The target is a bacterial recombinase family protein: MKKVAIYARVSTTDKEQDLDTQLIPLQEYVKSRGWEVFRVYSDKVSGATEKRQELSELMEGAYKRLFDIVLVYRFDRFARSTKHLIASLEEFSSLGIDFISYNENIDTSTPIGKAMFTIISAFAELERSII

The starting binder is an antibody Fv, numbered sequentially along each chain: VH: EVQLVESGGGLVQPGGSLRLSCAASGFTFDNLNIHWVRQAPGKGLEWVAYIHEEFDIESYADSVKGRFTISADTSKNTAYLQMNSLRAEDTAVYYCARNTGGFKHYFDYWGQGTLVTVSS VL: DIQMTQSPSSLSASVGDRVTITCRASQSIEDLLAWYQQKPGKAPKLLIYSADTLQSGVPSRFSGSRSGTDFTLTISSLQPEDFATYYCQQHYSLPLTFGQGTKVEIK

The predicted pose of the binder on its target:
């Protein structure tokens, strides 16, 4: 049975229901595939440079091999930059961890999914900053 | 050309504190990822702590969790190990070591070590 | 935590001997095992990573192999500079763990 780490991020100005908007679909996605939620990691941060304590714990868990899949609602909830996204995907690949972004419907267990993440990351970097 | 140099070791009484430094040179640091590994006199190697600054990862061995803090200053190419509430069993040579693979935690570069002695 | 059991704890050998050191993991670590050489007063030196991949600059007389959770370091023809202590280390998961060490002494 595959174990899933869910990551979610909202700003400190967001309503609590905005976190539920991310988490409810992700938990249903995991259940529909017969996977197990290992842990939900969430951060409430106001800026791109503010420390994401639970993201750090997720990455430590990855190195401890506690889960098989990282699942996020949108990739910009996870990555600070294109460089950070690409580096994280390379690390996850080396650890045998699949990365899935729900809203973009992309899965790094496939070559198409990896290619689509690279392209989308470049556009996201050009248009917005990570808060 | 890559070099790691530890400093800050010395003699300290139980309950005391020390800060170790690991200065890196000979490559351009984008990210500072450093392990601390210690070796008690006449004993084997024990992993102590890890930092990966880019990913905000800090991890500690159970034996030091809550007492030691690893940190980094990329502007100085230096990692630190703040050791508080020191105990006699913390007496060891402390090495800093680097993992060039990032995801494979084997150590291809080591410092020379700095001795920490904790005794009354 | 993954325990690494290394054997023997020491051995005596002559220059030219074939030397074999073993290391067993308490669970599967795939091939993610490293071997180090340490001389007195010096830092460890990486010999092998990923069970059988020789680090750059390490003599070809050193080799590594894996059978399940059992790992072996072999020195095909021992040289005077090979008298040292050898450690295995799993690099599969945190916390990282080492074997107890094997001291190779001149006979």
């Amino acid at each position: 049975m595959k174990k899933v780490a869910i990551y979610a991020r909202v700003s400190t100005t967001d309503k609590e229901q905005d976190l539920d908007t991310q988490l409810i679909p992700l938990q249903e996605y995991v259940k529909s595939r017969g996977w197990e939620v290992f842990r939900v990691y969430s951060d409430k941060v106001s800026g791109a440079t503010e420390k994401r304590q639970e993201l750090s714990e997720l990455m430590e868990g990855a190195y401890k091999r506690l889960f098989d899949i990282v699942l996020v609602y949108r990739f910009d909830r996870f990555a600070r930059s294109t460089k950070h996204l690409i580096a994280s995907l390379e690390e996850f690949s080396s650890l045998g961890i699949d990365f899935i972004s729900y809203n973009e419907n992309i899965d790094t267990s496939t070559p198409i999914g990896k290619a689509m993440f690279t392209i989308i990351s470049a556009f996201a970097e050009l248009e917005r900053s990570i808060i | 050309e890559v070099q790691l140099v530890e400093s800050g070791g010395g003699l300290v009484q139980p309950g005391g504190s020390l800060r170790l430094s690991c200065a890196a040179s000979g490559f351009t640091f984008d990210n500072l990822n450093i392990h601390w590994v210690r070796q008690a006199p006449g004993k084997g190697l024990e992993w102590v702590a890890y930092i990966h600054e880019e990913f905000d990862i800090e991890s500690y061995a159970d034996s030091v969790k809550g007492r030691f803090t690893i940190s980094a200053d990329t502007s100085k190419n230096t990692a630190y190990l703040q050791m508080n509430s020191l105990r006699a069993e913390d007496t060891a040579v402390y090495y800093c070591a680097r993992n060039t693979g990032g995801f494979k935690h084997y150590f291809d570069y080591w410092g020379q070590g700095t001795l920490v002695t904790v005794s009354s | 935590d993954i325990q690494m059991t290394q054997s023997p704890s020491s051995l005596s050998a002559s220059v030219g001997d074939r030397v074999t050191i073993t290391c067993r993991a308490s669970q599967s670590i795939e091939d993610l095992l490293a071997w180090y050489q340490q001389k007195p007063g010096k830092a460890p030196k990486l010999l092998i990573y990923s069970a059988d991949t020789l680090q750059s600059g390490v003599p070809s007389r050193f080799s590594g192999s894996r059978s399940g959770t059992d790992f072996t370091l072999t020195i095909s023809s021992l040289q005077p500079e090979d008298f040292a202590t050898y450690y295995c280390q799993q690099h599969y998961s945190l916390p990282l763990t080492f074997g107890q060490g094997t001291k190779v002494e001149i006979k």

The site is mostly helical. Residues marked heavy or light belong to the binder, and all others to the target. The heavy CDR-H2 loop lies against Met59, Glu60, Tyr63 and Arg80, CDR-H3 reaches Glu91, and the light CDR-L3 loop meets Tyr63, Lys64 and Arg65. All structures and binding outcomes here are computed, not measured. Each variant is compared with the baseline, the best design up to that point.

Is a variant with glutamine in place of heavy Glu54, phenylalanine in place of light Tyr92 and isoleucine in place of light Leu94 a stronger binder than the starting design? No, it is predicted to be far weaker. The original residues make backbone hydrogen bonds to Arg80, Arg65 and Tyr63, respectively. The variant cannot be placed reliably on the target, and no single substitution can be blamed.

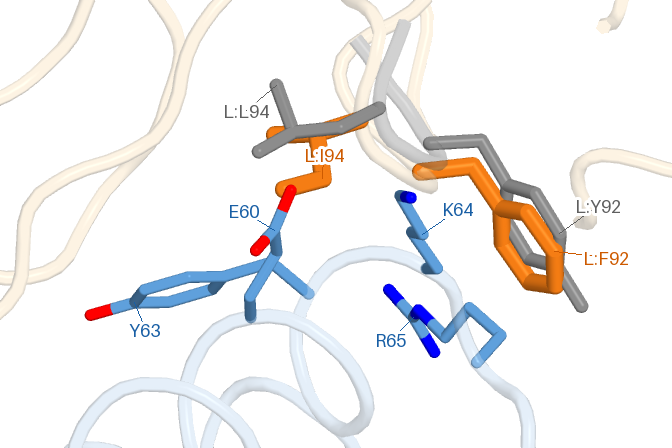
Light Ile94 and Phe92 near Tyr63 and Arg65, with old side chains gray, new ones orange and target residues blue. Dashes in these pictures mark polar contacts in a single prediction; only those that persist from model to model count as bonds in the text.

Good or bad for binding: phenylalanine in place of light Leu94? Very bad, the prediction says. Leucine rests against Tyr63, and their backbones share a hydrogen bond. With phenylalanine, no dependable binding arrangement emerges, which suggests that hydrophobicity alone is not enough here.

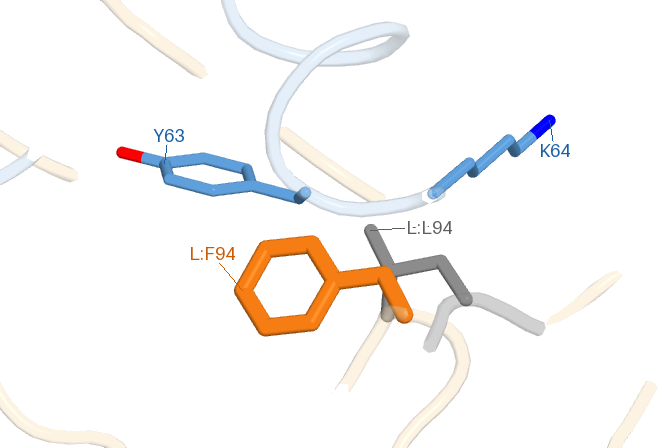
Phenylalanine in place of light Leu94, near Tyr63 and Lys64.

Does the binder hold more tightly or more loosely with arginine in place of heavy Asn33, methionine in place of heavy Ile34 and alanine in place of light Ser93? More tightly, as modelled, and all three substitutions enter the baseline. Neither CDR-H1 position touches the target consistently, before or after. Light Ala93 keeps serine's contact with Arg65 but gives up Lys64. These contacts do not explain the gain.

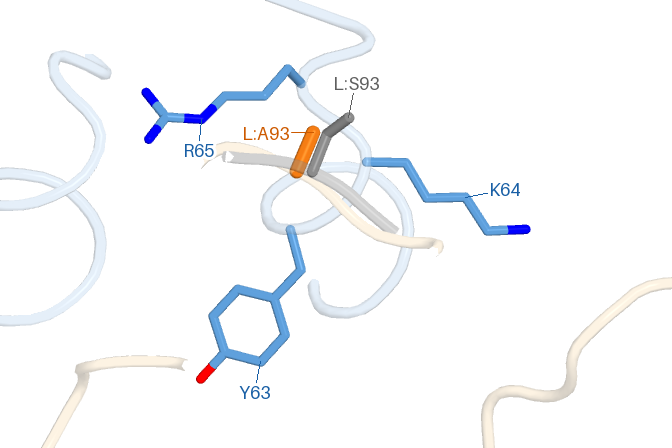
Alanine in place of light Ser93, near Lys64 and Arg65.

What are arginine in place of heavy Phe103, phenylalanine in place of light Tyr92 and tryptophan in place of light Leu94 likely to do to binding? Likely diminish it. Heavy Arg103 lies against Ser94, whereas its predecessor touches Glu91. Light Phe92 preserves the Arg65 contacts, and light Trp94 keeps those with Tyr63 while reaching Glu60 and Lys64. However, heavy Tyr50 loses Tyr63 and heavy Ile57 loses Glu60, so the bulky indole may be displacing its neighbors.

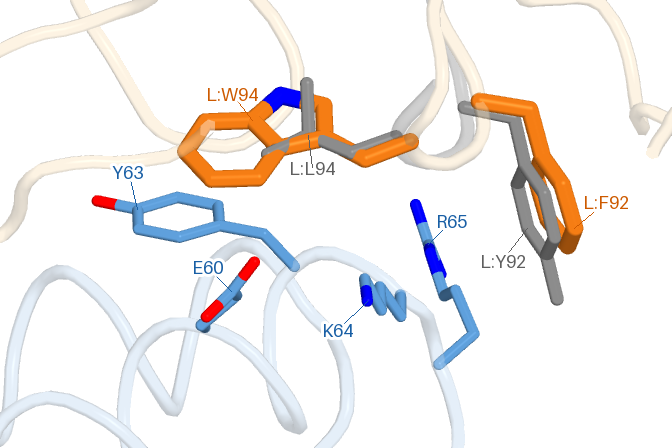
Light Trp94 and Phe92 near Glu60, Tyr63, Lys64 and Arg65.

Is the variant with tyrosine in place of heavy Asp56, arginine in place of heavy Ser59 and isoleucine in place of light Leu94 stronger than the baseline? No, its computed binding is much weaker, and its position on the target is uncertain. Heavy Asp56 forms a salt bridge with Arg80 that neutral tyrosine cannot reproduce. That loss is one plausible cause, but the heavy Ser59 hydrogen bond to Glu60 and the light Leu94 fit against Tyr63 are also at stake.

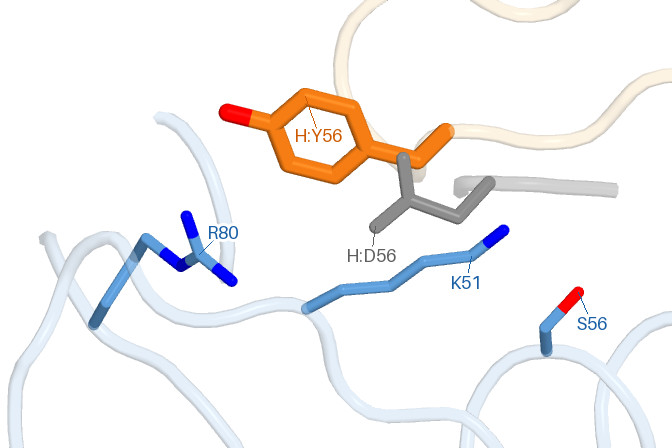
Tyrosine in place of heavy Asp56, near Lys51, Ser56 and Arg80.

Good or bad for binding: arginine in place of heavy Phe103, on its own? Good, by prediction, and it joins the baseline. Phenylalanine only leans on Glu91, while arginine keeps that packing and adds a salt bridge, the probable source of the gain. The earlier variant carrying this arginine lacks the bridge, so the benefit seems to depend on the surrounding interface.

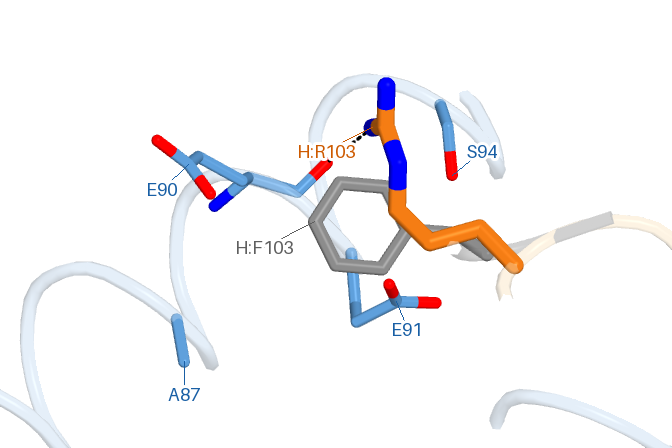
Arginine in place of heavy Phe103, near Glu91 and Ser94.

Does tyrosine in place of heavy Ile57 make the binder hold more tightly or more loosely? Far more loosely, in the model. Tyrosine retains isoleucine's contacts with Met59, Glu60 and Tyr63 and adds Ser56, but contacts shift along CDR-H2. Heavy Glu54 gains a salt bridge with Lys83, and heavy Asp56 a backbone hydrogen bond to Lys51. Meanwhile, heavy Asp56 loses its Arg80 salt bridge, heavy Phe55 its backbone bond to Ser56, and heavy His52 its contact with Tyr63. The larger ring apparently pushes the loop into a poorer fit.

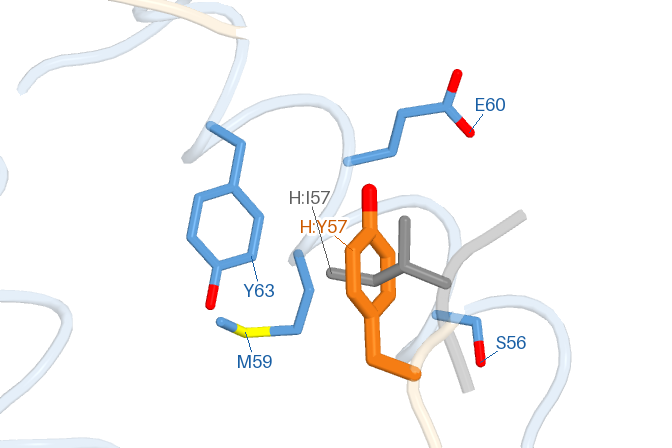
Tyrosine in place of heavy Ile57, near Ser56, Met59, Glu60 and Tyr63.

What should we expect from leucine in place of heavy Tyr50, lysine in place of heavy Ile57 and methionine in place of light Tyr92? A steep fall in predicted binding, with no trustworthy placement. In the baseline, both heavy residues press on Tyr63, and light Tyr92 lies along Arg65. Removing two rings and putting a charge near Met59 could each disturb that packing.

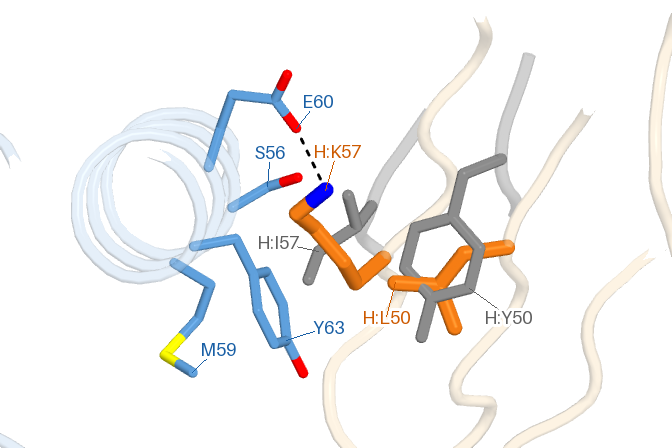
Heavy Lys57 and Leu50 near Met59, Glu60 and Tyr63.

Is the variant with histidine in place of heavy Phe55 a stronger binder? No, it is expected to be far weaker. Histidine still touches Met59, Ala87, Ser88 and Glu91, but loses His84 and the backbone hydrogen bond to Ser56. Heavy His52 also leaves Tyr63. A smaller, more polar ring probably suits the nonpolar surface around Met59 and Ala87 poorly.

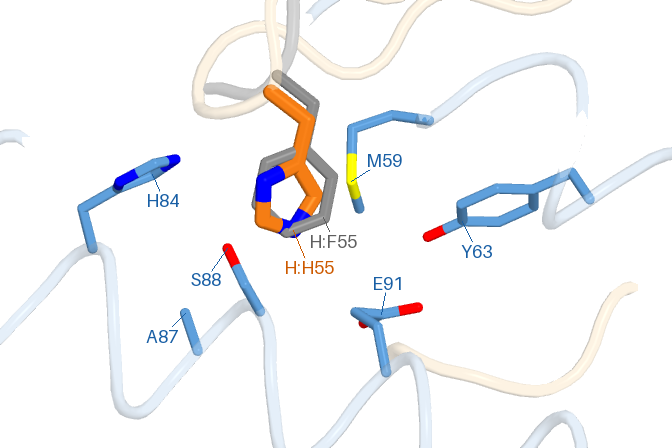
Histidine in place of heavy Phe55, near Met59, His84, Ala87, Ser88 and Glu91.

Good or bad for binding: arginine in place of heavy Gly102? Neither, as computed, so the baseline keeps glycine. This CDR-H3 position has no lasting target contact with either residue, although light Leu94 picks up Lys64. Unlike heavy Arg103, this arginine finds no acidic partner on the target.

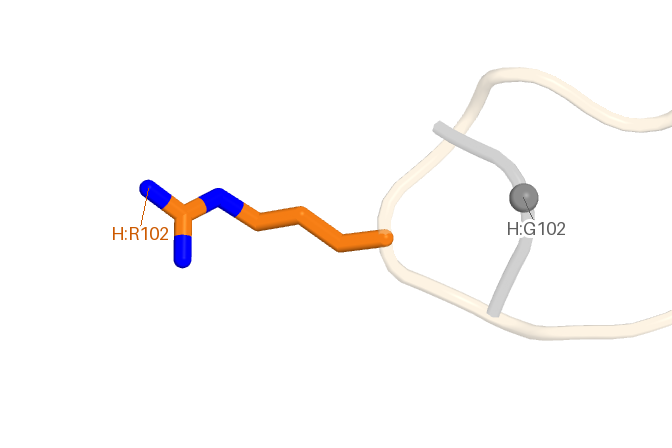
Arginine in place of heavy Gly102, with the old binder laid onto the new pose and no target residue close enough to draw.

Is binding tighter or looser with glycine in place of heavy Ser59, phenylalanine in place of heavy Arg103 and tryptophan in place of light Tyr92? Much looser, by prediction, with no credible bound arrangement. Glycine has no hydroxyl to offer Glu60, phenylalanine cannot form the Glu91 salt bridge, and tryptophan adds bulk beside Arg65. Earlier baselines dock with heavy Phe103, so its return is probably not the whole explanation.

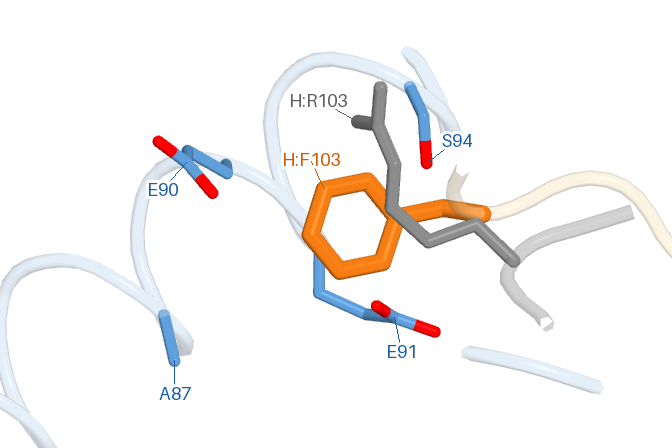
Phenylalanine in place of heavy Arg103, near Glu91 and Ser94.

What is alanine in place of heavy His52 likely to do to binding? Likely next to nothing, and the baseline stands. Histidine touches Tyr63 and alanine does not, so this contact appears dispensable. Its loss is therefore unlikely to explain the setbacks with heavy Tyr57 and heavy His55.

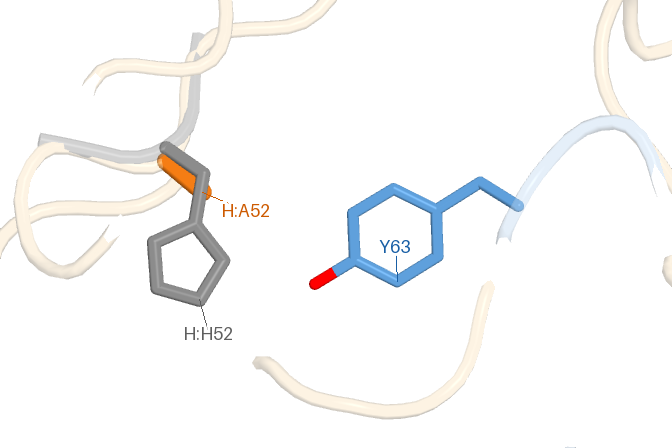
Alanine in place of heavy His52, near Tyr63.

Is the variant with aspartate in place of heavy Asn31, lysine in place of heavy Ile57 and threonine in place of light Tyr92 stronger than the baseline? No, it is modelled as far weaker and cannot be docked with confidence. Heavy Asn31 has no regular target contact, so suspicion falls more on losing the isoleucine against Met59 and Tyr63, or the ring against Arg65.

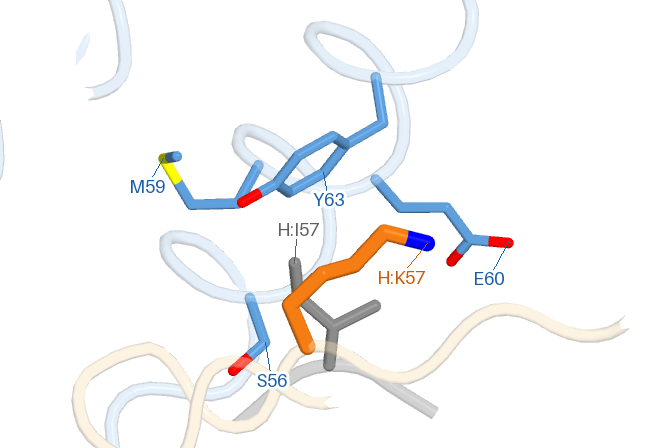
Lysine in place of heavy Ile57, near Met59, Glu60 and Tyr63.

Good or bad for binding: serine in place of heavy Asn31, arginine in place of heavy Ser59 and tyrosine in place of light Ala93? Very bad in the prediction, which yields no reliable placement. Small side chains against Glu60 and Arg65 give way to large ones, so crowding is a possible cause. Arginine could in principle pair with Glu60, yet both variants carrying heavy Arg59 fare poorly, though neither isolates it.

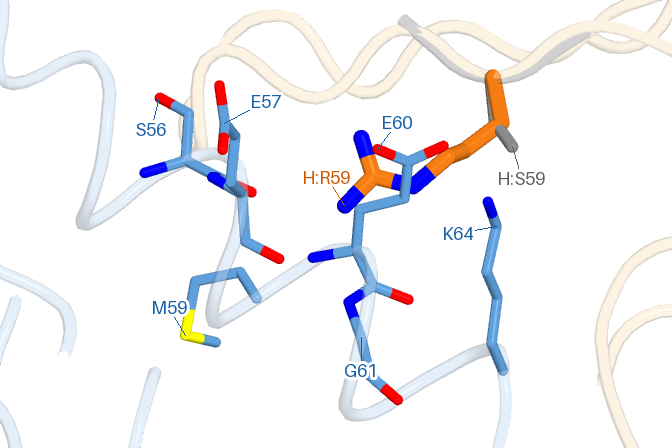
Arginine in place of heavy Ser59, near Glu60 and Lys64, with the variant laid onto the earlier design's pose.

Does the binder hold more tightly or more loosely with lysine in place of heavy Ile57, methionine in place of heavy Arg103 and serine in place of light Ala93? Far more loosely, as computed, and where it sits is unclear. Methionine cannot form the Glu91 salt bridge, while serine merely restores the starting residue beside Arg65. Every variant with heavy Lys57 lacks a dependable placement, making it a suspect, though it is never tested alone.

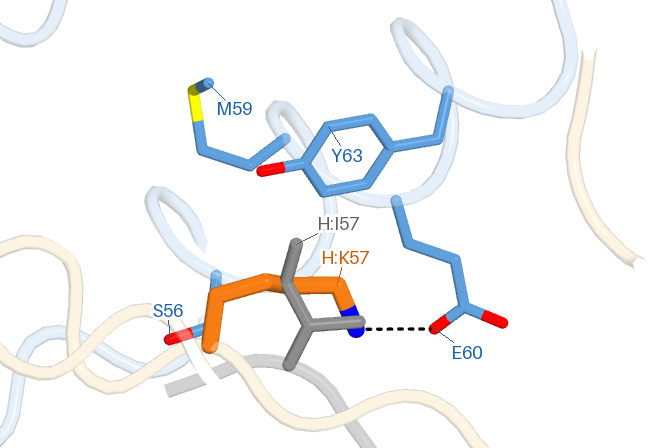
Lysine in place of heavy Ile57, beside Ser56, Met59, Glu60 and Tyr63.

The best design overall carries heavy Arg33, heavy Met34, heavy Arg103 and light Ala93. It is predicted to bind far better than the starting design, with moderate confidence in its interface.

Its sequence is: VH: EVQLVESGGGLVQPGGSLRLSCAASGFTFDNLRMHWVRQAPGKGLEWVAYIHEEFDIESYADSVKGRFTISADTSKNTAYLQMNSLRAEDTAVYYCARNTGGRKHYFDYWGQGTLVTVSS VL: DIQMTQSPSSLSASVGDRVTITCRASQSIEDLLAWYQQKPGKAPKLLIYSADTLQSGVPSRFSGSRSGTDFTLTISSLQPEDFATYYCQQHYALPLTFGQGTKVEIK

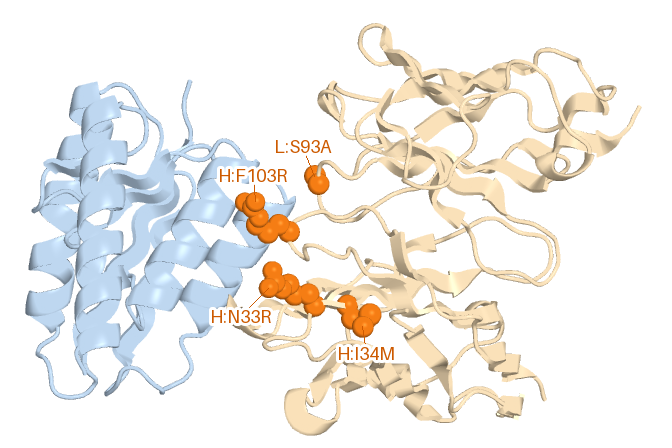
The final complex, with the target pale blue, the binder pale orange and side chains that differ from the start as orange spheres.

For this target, the predictions favor a closely fitted nonpolar center: phenylalanine at heavy 55 against Met59 and Ala87, isoleucine at heavy 57 against Met59 and Tyr63, and leucine at light 94 against Tyr63. Around it, they favor arginine at heavy 103 to pair with Glu91. With less direct evidence, they support keeping heavy Asp56 opposite Arg80, heavy Ser59 at Glu60, heavy Tyr50 on Tyr63, and light Tyr92 and a small light residue 93 along Arg65. Heavy positions 52 and 102 tolerate the substitutions tried, without gain. The predictions argue against aromatic rings at heavy 57 or light 94, a polar ring at heavy 55 and, more tentatively, long basic side chains at heavy 57 or 59.